User: I'm looking at a nanobody, a single-domain antibody fragment, modelled against a DUF6894 family protein from Roseomonas elaeocarpi. These are the two chains.
Target: MPLYYFDTIAGSGLIRDAIGMDYPDDGTARREAIAALPNIAADELPDGDLRIFSVIVRNDKERAIFIADLTLTGRWLR
Starting nanobody: QVQLVESGGGLVQAGDSLRVSCAGSGFDFEDYVLGWFRQAPGKEREFVASILLANFTEYADSVRGRFTISRDNAESMMYLQMNSLKPEDTAVYYCAAGEYTAGPGTKPSDFDYWGQGTQVTVSS

The two are predicted to dock like this:
């Protein structure tokens, strides 16, 4: 199975994945990146109205092939 | 063919603001890490600012709080807004693009493509 790397971007900055994980194909790696975003957001839960959390998937040639963003926005209604 | 073309340089007074632009063509702008570097006469090219695929930004300490990097992927444009300019900011400003492979893109070796530069001169 090909090796994939999952770099994360959150309020704490960029964290490069130096270890990686084996998945059967790019589509599976994509799904795993999307699935990881809620956990990243939960760990970084912002005090502000706008937060963006991202995962970048790199393949075994270390080329970025996919990025997913999760955006939290909020506003006062009263 | 990958091309990067800077514009918006000029002569300004200390304390003024100036916005320089970088137009990209021949590649998918959204897939690249983008950066600004500058070079004063007799000095090495130095990092100014970078912006990653997820719009994560990094700045040199000497410009943090005064300069703002941004990108418009739909128009293939990158910008550097320079406020509170100082004579020490006088340099040729270069835009750069590189594949995302490691970290925030703060070294010239992180970038594959470079523009020809635009001169910014700040008089006291």
């Amino acid at each position: 199975m090909p090796l994939y790397y999952f770099d994360t971007i959150a309020g704490s900055g960029l964290i490069r994945d130096a270890i990686g994980m084996d998945y059967p194909d790019d589509g599976t790696a994509r799904r795993e990146a999307i699935a990881a975003l809620p956990n990243i957001a939960a760990d970084e839960l912002p005090d502000g109205d706008l937060r963006i959390f991202s995962v970048i998937v790199r393949n075994d040639k270390e080329r970025a092939i996919f990025i997913a963003d999760l955006t939290l926005t909020g506003r006062w209604l009263r | 063919q990958v091309q990067l073309v800077e514009s918006g340089g000029g002569l300004v007074q200390a304390g003024d603001s100036l916005r320089v632009s970088c137009a990209g063509s021949g590649f998918d702008f959204e897939d690249y890490v983008l950066g600004w570097f500058r070079q004063a006469p007799g000095k090495e090219r130095e990092f100014v600012a970078s912006i990653l695929l997820a719009n994560f930004t990094e700045y040199a300490d000497s410009v943090r709080g005064r300069f703002t990097i941004s990108r418009d992927n739909a128009e293939s444009m990158m910008y550097l807004q320079m406020n509170s300019l100082k004579p020490e900011d006088t340099a040729v400003y270069y835009c750069a693009a590189g594949e995302y492979t490691a970290g925030p893109g703060t070294k010239p070796s992180d970038f594959d493509y470079w523009g020809q530069g635009t001169q910014v001169t700040v008089s006291s």
Where does the one sit on the other?

Model: Residues are counted straight along each chain, not by an antibody scheme. The target offers a greasy patch, with Ile9, Leu14, Ile52, Ile56 and Ile67, bordered by charged residues: Asp7, Arg16, Arg58, Glu62 and Arg63. The nanobody meets it with two loops. In CDR2, Leu53 packs against target Ile56, and Phe56 against Ile9 and Gly13. In CDR3, Glu99 forms a salt bridge with target Arg63, while Tyr100 hydrogen-bonds to Asp7 and packs against Asp7, Ile56, Arg58 and Ala64. Every verdict on binding here is a forecast, computed from a scored structural model and not measured.

User: Take a first mutant, all in CDR3: tryptophan in place of Glu99, glycine in place of Ala102 and glutamate in place of Lys107. What happens?

Model: Glu99 holds the Arg63 salt bridge, Ala102 only grazes Arg16, and Lys107 has no lasting target contact. The mutant is expected to be a stronger binder, so all three swaps enter the parent sequence. Trp99 now packs on Arg63 and its side chain hydrogen-bonds to the backbone of Ala64. Gly102 lies lightly against Asp7, Leu14, Arg16 and Arg58, and Glu107 still touches nothing. Perhaps the broad aromatic ring more than replaces the lost charge pair, but the three swaps are not separated.

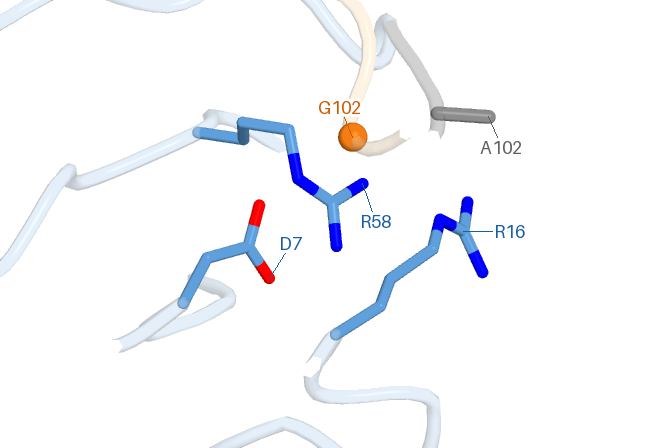
Glycine in place of Ala102, near target Asp7, Arg16 and Arg58; the old side chain is gray, the new one orange and the target's residues blue. Here and below, any dashes link polar atoms that lie close in one sampled model; the text follows the consensus of the predictions, so the two can differ.

User: Next, isoleucine in place of Leu53 and tyrosine in place of Phe56 in CDR2, with aspartate in place of Ser109 and tyrosine in place of Phe111 in CDR3?

Model: Before the change, Leu53 packs on target Ile56 and Ile67, and Phe56 on Ile9, Gly13 and Leu14. Ser109 and Phe111 have no steady contact. The score rates this mutant superior, and the parent sequence takes on all four swaps. Ile53 and Tyr56 keep the same partners, the two CDR3 positions stay clear of the target, and neighbouring Asn55 now packs on Ile52. That one added contact may contribute, but it hardly explains the gain.

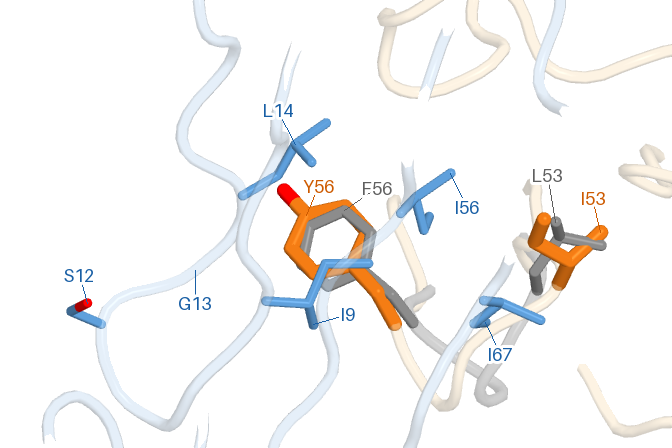
Tyrosine in place of Phe56 and isoleucine in place of Leu53, with target Ile9, Ser12, Gly13, Leu14, Ile56 and Ile67.

User: What about a single swap, aspartate in place of Gly103?

Model: Gly103 merely brushes target Leu14. The swap is expected to reduce affinity, and the parent sequence stands. Asp103 does form a salt bridge with Arg16, and the backbone of Thr101 hydrogen-bonds to Arg16 too, but Trp99 loses its hydrogen bond to the Ala64 backbone. The new charge pair probably doesn't repay what is disturbed nearby.

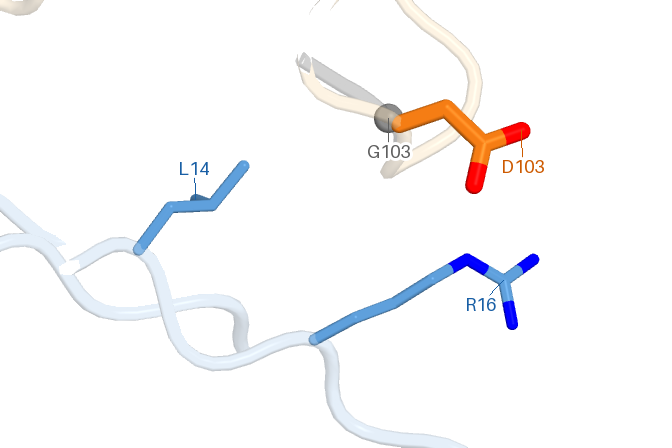
Aspartate in place of Gly103, with target Leu14 and Arg16.

User: And one residue earlier, glutamate in place of Gly102?

Model: Gly102 gives a backbone hydrogen bond to target Arg16. This mutant is predicted to be severely harmful, and it is dropped. The model finds no reliable placement for it, so its contacts can't be read. Glutamate could in principle attract the nearby arginines, so the likelier problem is bulk where glycine has no side chain.

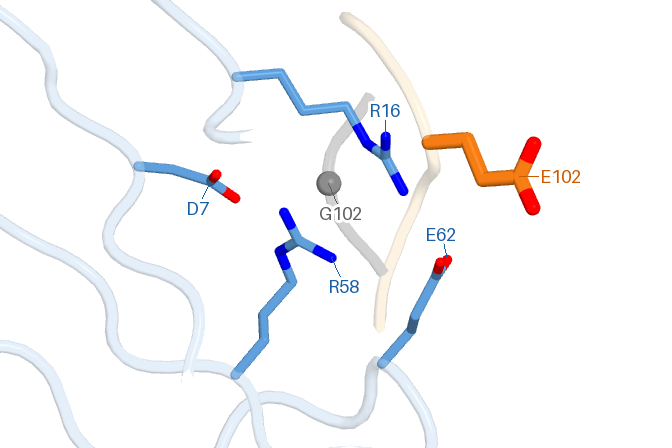
Glutamate in place of Gly102, laid onto the earlier design's pose, with target Asp7, Arg16, Arg58 and Glu62.

User: Suppose three CDR3 residues change: glutamate in place of Trp99, tyrosine in place of Gly102 and leucine in place of Gly103?

Model: Trp99 packs on Arg63 and bonds to the Ala64 backbone, Gly102 holds Arg16 through its own backbone, and Gly103 just reaches Leu14. By the score the mutant is far inferior, so the parent sequence is kept. Again there is no trustworthy pose. Added bulk at 102 may be part of the trouble, though the trio can't be pulled apart.

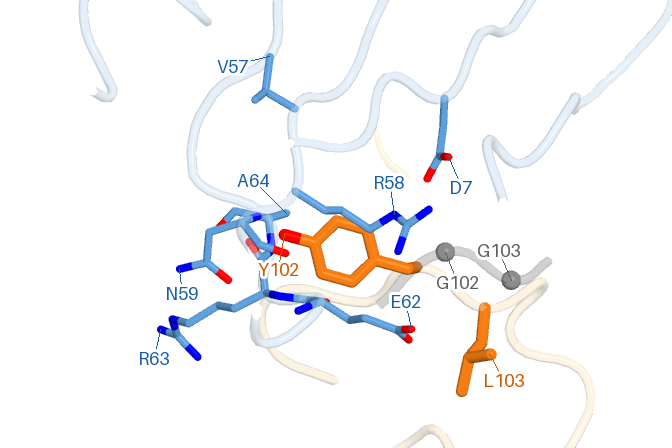
Tyrosine in place of Gly102 and leucine in place of Gly103, laid onto the earlier design's pose, with target Asp7, Val57, Arg58, Asn59, Glu62, Arg63 and Ala64.

User: Then a test of Trp99 alone: methionine in its place?

Model: The residue being replaced packs on target Arg63 and hydrogen-bonds to the backbone of Ala64. The swap is expected to hurt, and Trp99 stays. Met99 only skims Arg63, and Tyr100 no longer packs on Ala64, although Thr101 gains a backbone hydrogen bond to Arg16. Methionine is greasy but has neither an aromatic ring nor a group to donate a hydrogen bond, which likely accounts for the loss.

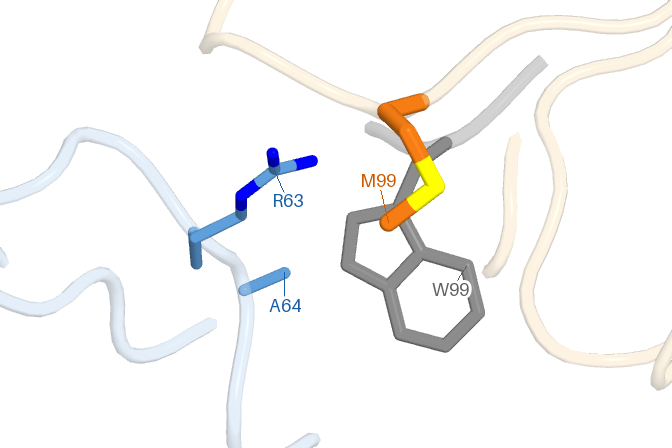
Methionine in place of Trp99, with target Arg63 and Ala64.

User: How about tryptophan in place of Leu52, aspartate in place of Asn55 and tryptophan in place of Tyr100?

Model: Leu52 lightly touches Ile9 and Leu14, and Asn55 packs on Ile52. Tyr100 does much more: it bonds to Asp7, packs on Asp7, Ile56, Arg58 and Ala64, and pairs backbone to backbone with Ala64. The mutant is expected to be a much weaker binder and is not adopted. No pose is dependable. Tryptophan keeps an aromatic ring at 100 but is larger than tyrosine, so poor fit is one possibility among three swaps.

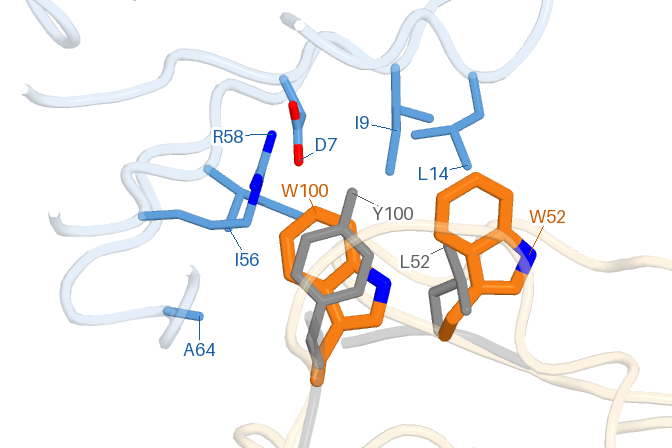
Tryptophan in place of Tyr100 and of Leu52, laid onto the earlier design's pose, with target Asp7, Ile9, Leu14, Ile56, Arg58 and Ala64.

User: Now methionine in place of Ala54, isoleucine in place of Tyr56 and lysine in place of Tyr100?

Model: Ala54 sits loosely near Ile9, Ser54, Ile67 and Asp69 of the target. Tyr56 packs on Ile9, Gly13 and Leu14, and Tyr100 has the contacts just described. A large drop in affinity is predicted, leaving the parent sequence as it was. The model can't settle this complex either. Both tyrosines lose their aromatic rings, a plausible cost, but blame can't be assigned to one swap.

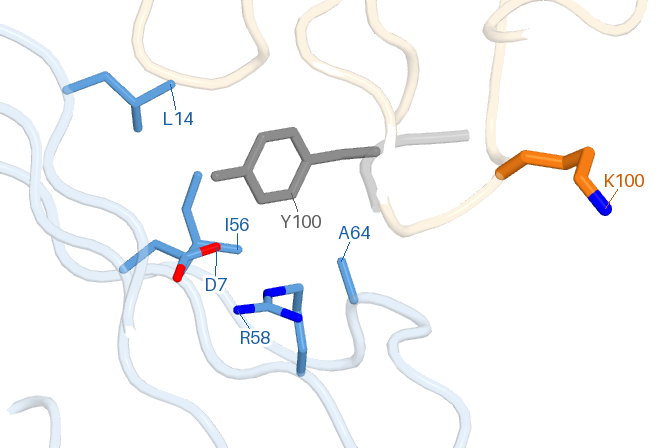
Lysine in place of Tyr100, laid onto the earlier design's pose, with target Asp7, Leu14, Ile56, Arg58 and Ala64.

User: Try asparagine in place of Tyr56, aspartate in place of Tyr100, arginine in place of Gly103 and serine in place of Pro104?

Model: The two tyrosines are the main contacts at stake; Gly103 grazes Leu14, and Pro104 packs on it. Together the swaps are predicted to be badly harmful, and none is carried forward. With no pose to rely on, the cause stays open. One likely strain is Asp100, which would put a negative charge beside the target's own Asp7.

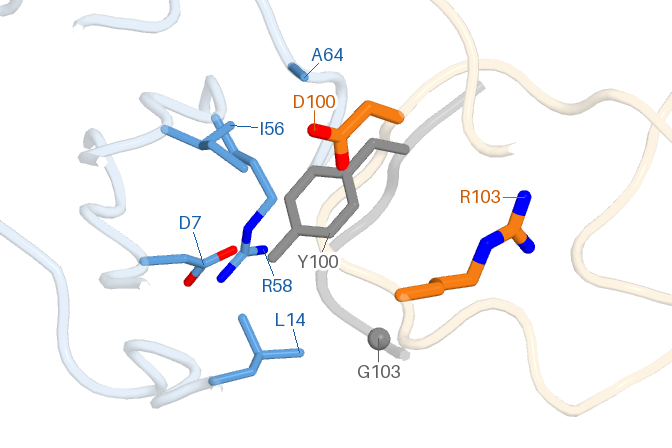
Aspartate in place of Tyr100 and arginine in place of Gly103, laid onto the earlier design's pose, with target Asp7, Leu14, Ile56, Arg58 and Ala64.

User: And glycine in place of Leu52, glutamine in place of Ala54, aspartate in place of Trp99 and phenylalanine in place of Gly103?

Model: Only Trp99 makes firm contacts here, with Arg63 and Ala64; Leu52, Ala54 and Gly103 touch the target lightly. The score places this mutant far below its parent, which remains in use. The arrangement can't be modelled with confidence. Losing the tryptophan ring probably matters, as it seems to with methionine, but four swaps are mixed together.

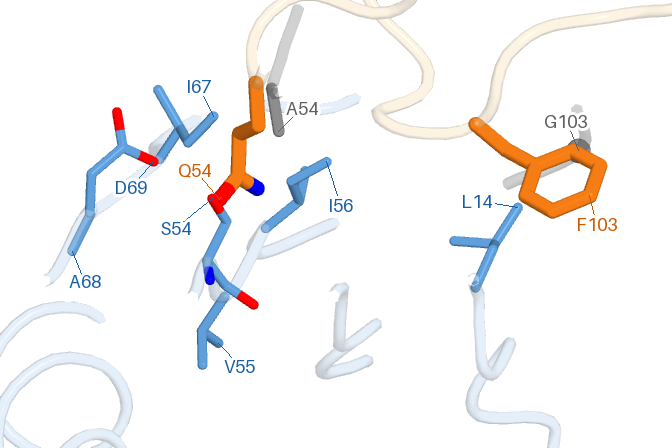
Glutamine in place of Ala54 and phenylalanine in place of Gly103, laid onto the earlier design's pose, with target Leu14, Ser54, Val55, Ile56, Ile67, Ala68 and Asp69.

User: What does phenylalanine in place of Gly105 do?

Model: Gly105, in CDR3, has no steady target contact. The swap is expected to enhance affinity, and Phe105 joins the parent sequence. The new ring doesn't touch the target either. Thr101 now packs on Glu62, while Gly102 loses its backbone hydrogen bond to Arg16. An effect on the loop's shape is possible, but the contacts don't establish it.

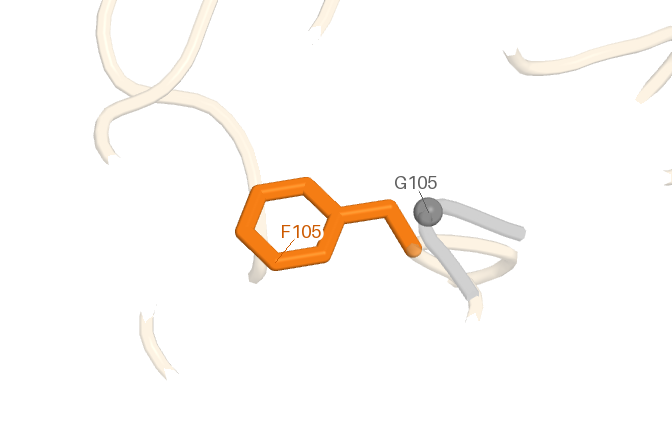
Phenylalanine in place of Gly105, with no target residue close enough to be drawn.

User: With that in place, consider phenylalanine in place of Tyr56, glutamate in place of Trp99 and tyrosine in place of Gly102?

Model: In this parent, Tyr56 packs on Ile9, Ser12, Gly13 and Leu14, Trp99 holds Arg63 and Ala64, and Gly102 rests lightly near Asp7, Arg16 and Arg58. The mutant is expected to be a far weaker binder and goes no further. Yet it gains contacts: Glu99 has a salt bridge with Arg63, Tyr102 packs on Arg16, Ala18 and Arg58, and Tyr100 and Thr101 both bond to Arg16. Phe56 loses only Ser12. Against that, Asn55 lets go of Ile52, Thr101 of Glu62, and Tyr100 of its backbone pairing with Ala64. Those losses may outweigh the gains, whichever swap causes them.

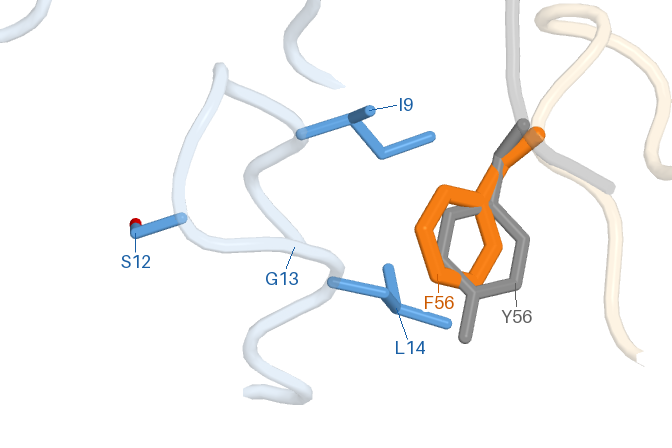
Phenylalanine in place of Tyr56, with target Ile9, Ser12, Gly13 and Leu14.

User: Or phenylalanine in place of Leu52, serine in place of Gly103 and tyrosine in place of Pro104?

Model: All three old residues touch the target only lightly, mostly around Leu14. This mutant is predicted to be harmless, about level with the parent sequence, which is retained. Phe52 and Tyr104 both pack on Leu14, and Gly102 regains its backbone bond to Arg16, but Ser103 has no steady contact and Thr101 leaves Glu62. Gains and losses may simply cancel.

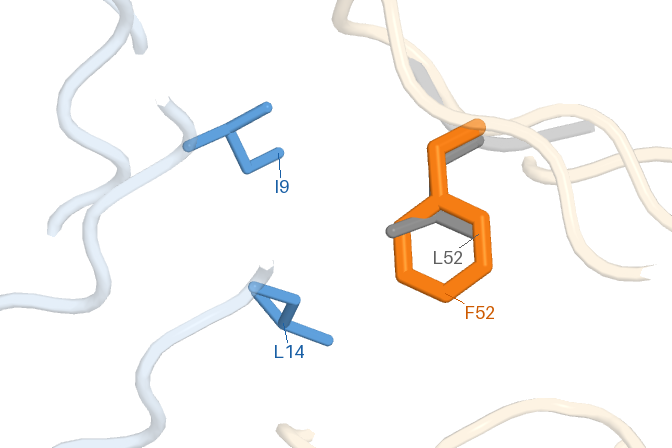
Phenylalanine in place of Leu52, with target Ile9 and Leu14.

User: Next, phenylalanine in place of Ile53, aspartate in place of Trp99, serine in place of Thr101 and aspartate in place of Pro104?

Model: Ile53 packs on Ile56 and Ile67, Trp99 on Arg63, Thr101 on Glu62 and Arg63, and Pro104 lightly meets Leu14. The set is expected to hurt badly, so the parent sequence is unchanged. Phe53 keeps both isoleucine contacts, but Asp99 and Asp104 have no steady ones and Ser101 has only faint ones. The emptied contact at 99 is a likely contributor, though not an isolated one.

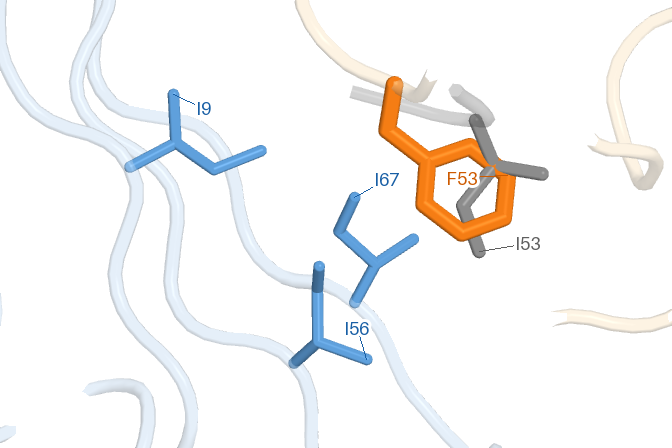
Phenylalanine in place of Ile53, with target Ile9, Ile56 and Ile67.

User: Does tyrosine in place of Gly102 fare any differently by itself?

Model: Gly102 has only light contacts with Asp7, Arg16 and Arg58. Alone, the swap is still predicted to be strongly harmful, and glycine remains. Tyr102 packs on Arg16 and Arg58 and has a backbone hydrogen bond to Arg16, so contacts are gained, not lost. As with glutamate, a large side chain probably doesn't suit this spot.

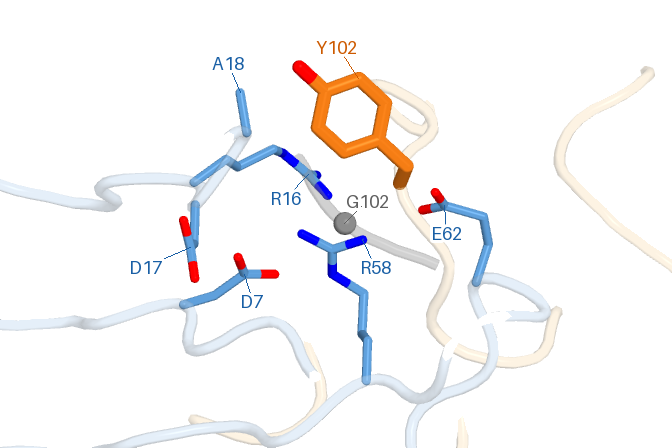
Tyrosine in place of Gly102, with target Arg16, Asp7, Asp17, Ala18, Arg58 and Glu62.

User: What about glutamine in place of Gly103?

Model: Gly103 lightly touches Asp7, Leu14 and Arg16. By the score, the mutant is inferior, and the swap is not kept. Gln103 only grazes Arg16, while Gly102 gains a backbone hydrogen bond to it. These contacts don't clearly explain the decline.

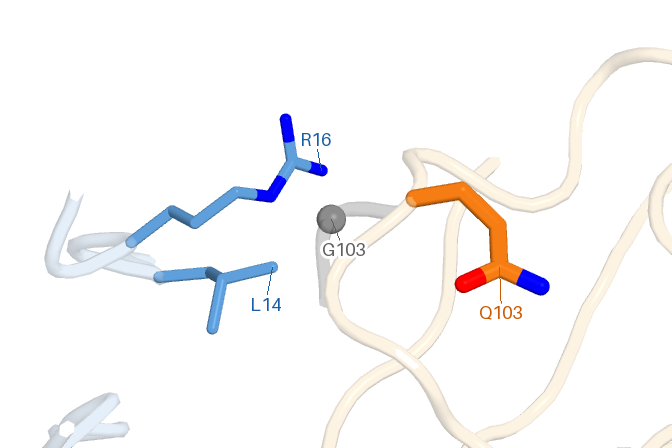
Glutamine in place of Gly103, with target Leu14 and Arg16.

User: And leucine in place of Tyr56?

Model: Tyr56 packs on Ile9, Ser12, Gly13 and Leu14. The swap is expected to reduce affinity, so tyrosine stays. Leu56 reaches only Ser12 and Leu14, and Asn55 comes off Ile52, despite a new backbone bond from Gly102 to Arg16. Leucine is greasy but smaller and not aromatic, which probably explains the lost coverage.

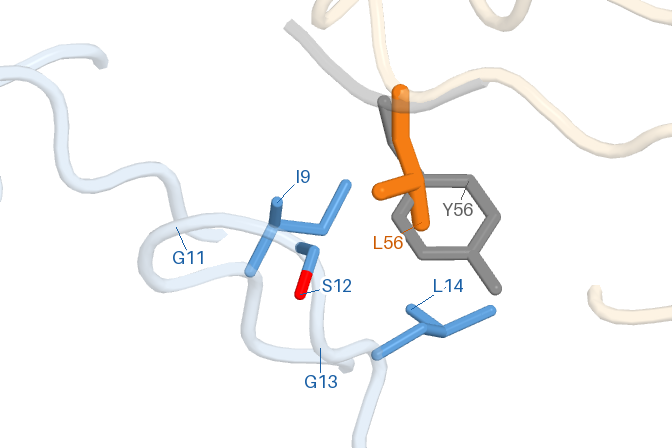
Leucine in place of Tyr56, with target Ile9, Gly11, Ser12, Gly13 and Leu14.

User: Which sequence comes out best overall?

Model: The parent sequence that gained Phe105. It also carries Ile53, Tyr56, Trp99, Gly102, Glu107, Asp109 and Tyr111, and is predicted to bind far better than the starting nanobody.
Best design: QVQLVESGGGLVQAGDSLRVSCAGSGFDFEDYVLGWFRQAPGKEREFVASILIANYTEYADSVRGRFTISRDNAESMMYLQMNSLKPEDTAVYYCAAGWYTGGPFTEPDDYDYWGQGTQVTVSS

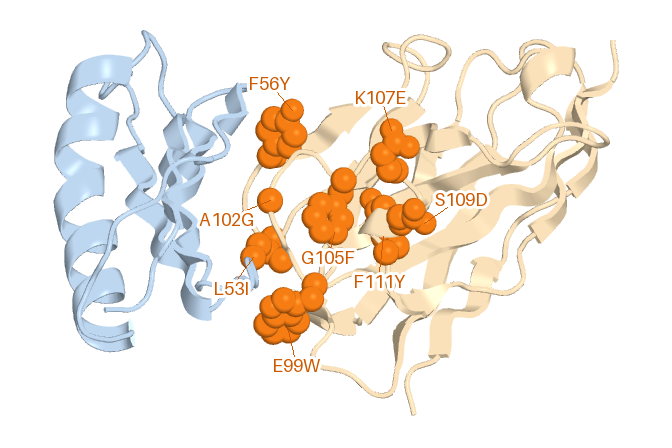
The whole final complex, target pale blue and nanobody pale orange, with the side chains that differ from the start as orange spheres.

User: So what does this target want from a binder?

Model: The predictions favor aromatic side chains at three nanobody positions. Trp99 covers Arg63 and bonds to the Ala64 backbone; methionine alone is worse, and the sets with an acid there all do badly. Tyr56 covers Ile9 through Leu14, where leucine alone falls short. Tyr100 joins Asp7, Ile56, Arg58 and Ala64; every set that replaces it fares far worse, though it is never tested alone. Between them, a compact greasy residue such as Ile53 suits Ile56 and Ile67, and Thr101 adds contact with Glu62 and Arg63.

Position 102 wants glycine: glutamate and tyrosine each do great predicted harm alone. Glycine is also the safer choice at 103, where aspartate and glutamine each lower the score, though serine is tolerated within one neutral set. Phe105 is favored for reasons the contacts leave open. Above all, avoid judging a swap by its new contacts alone: a salt bridge to Arg16 or extra packing on Arg58 can still accompany a weaker predicted binder.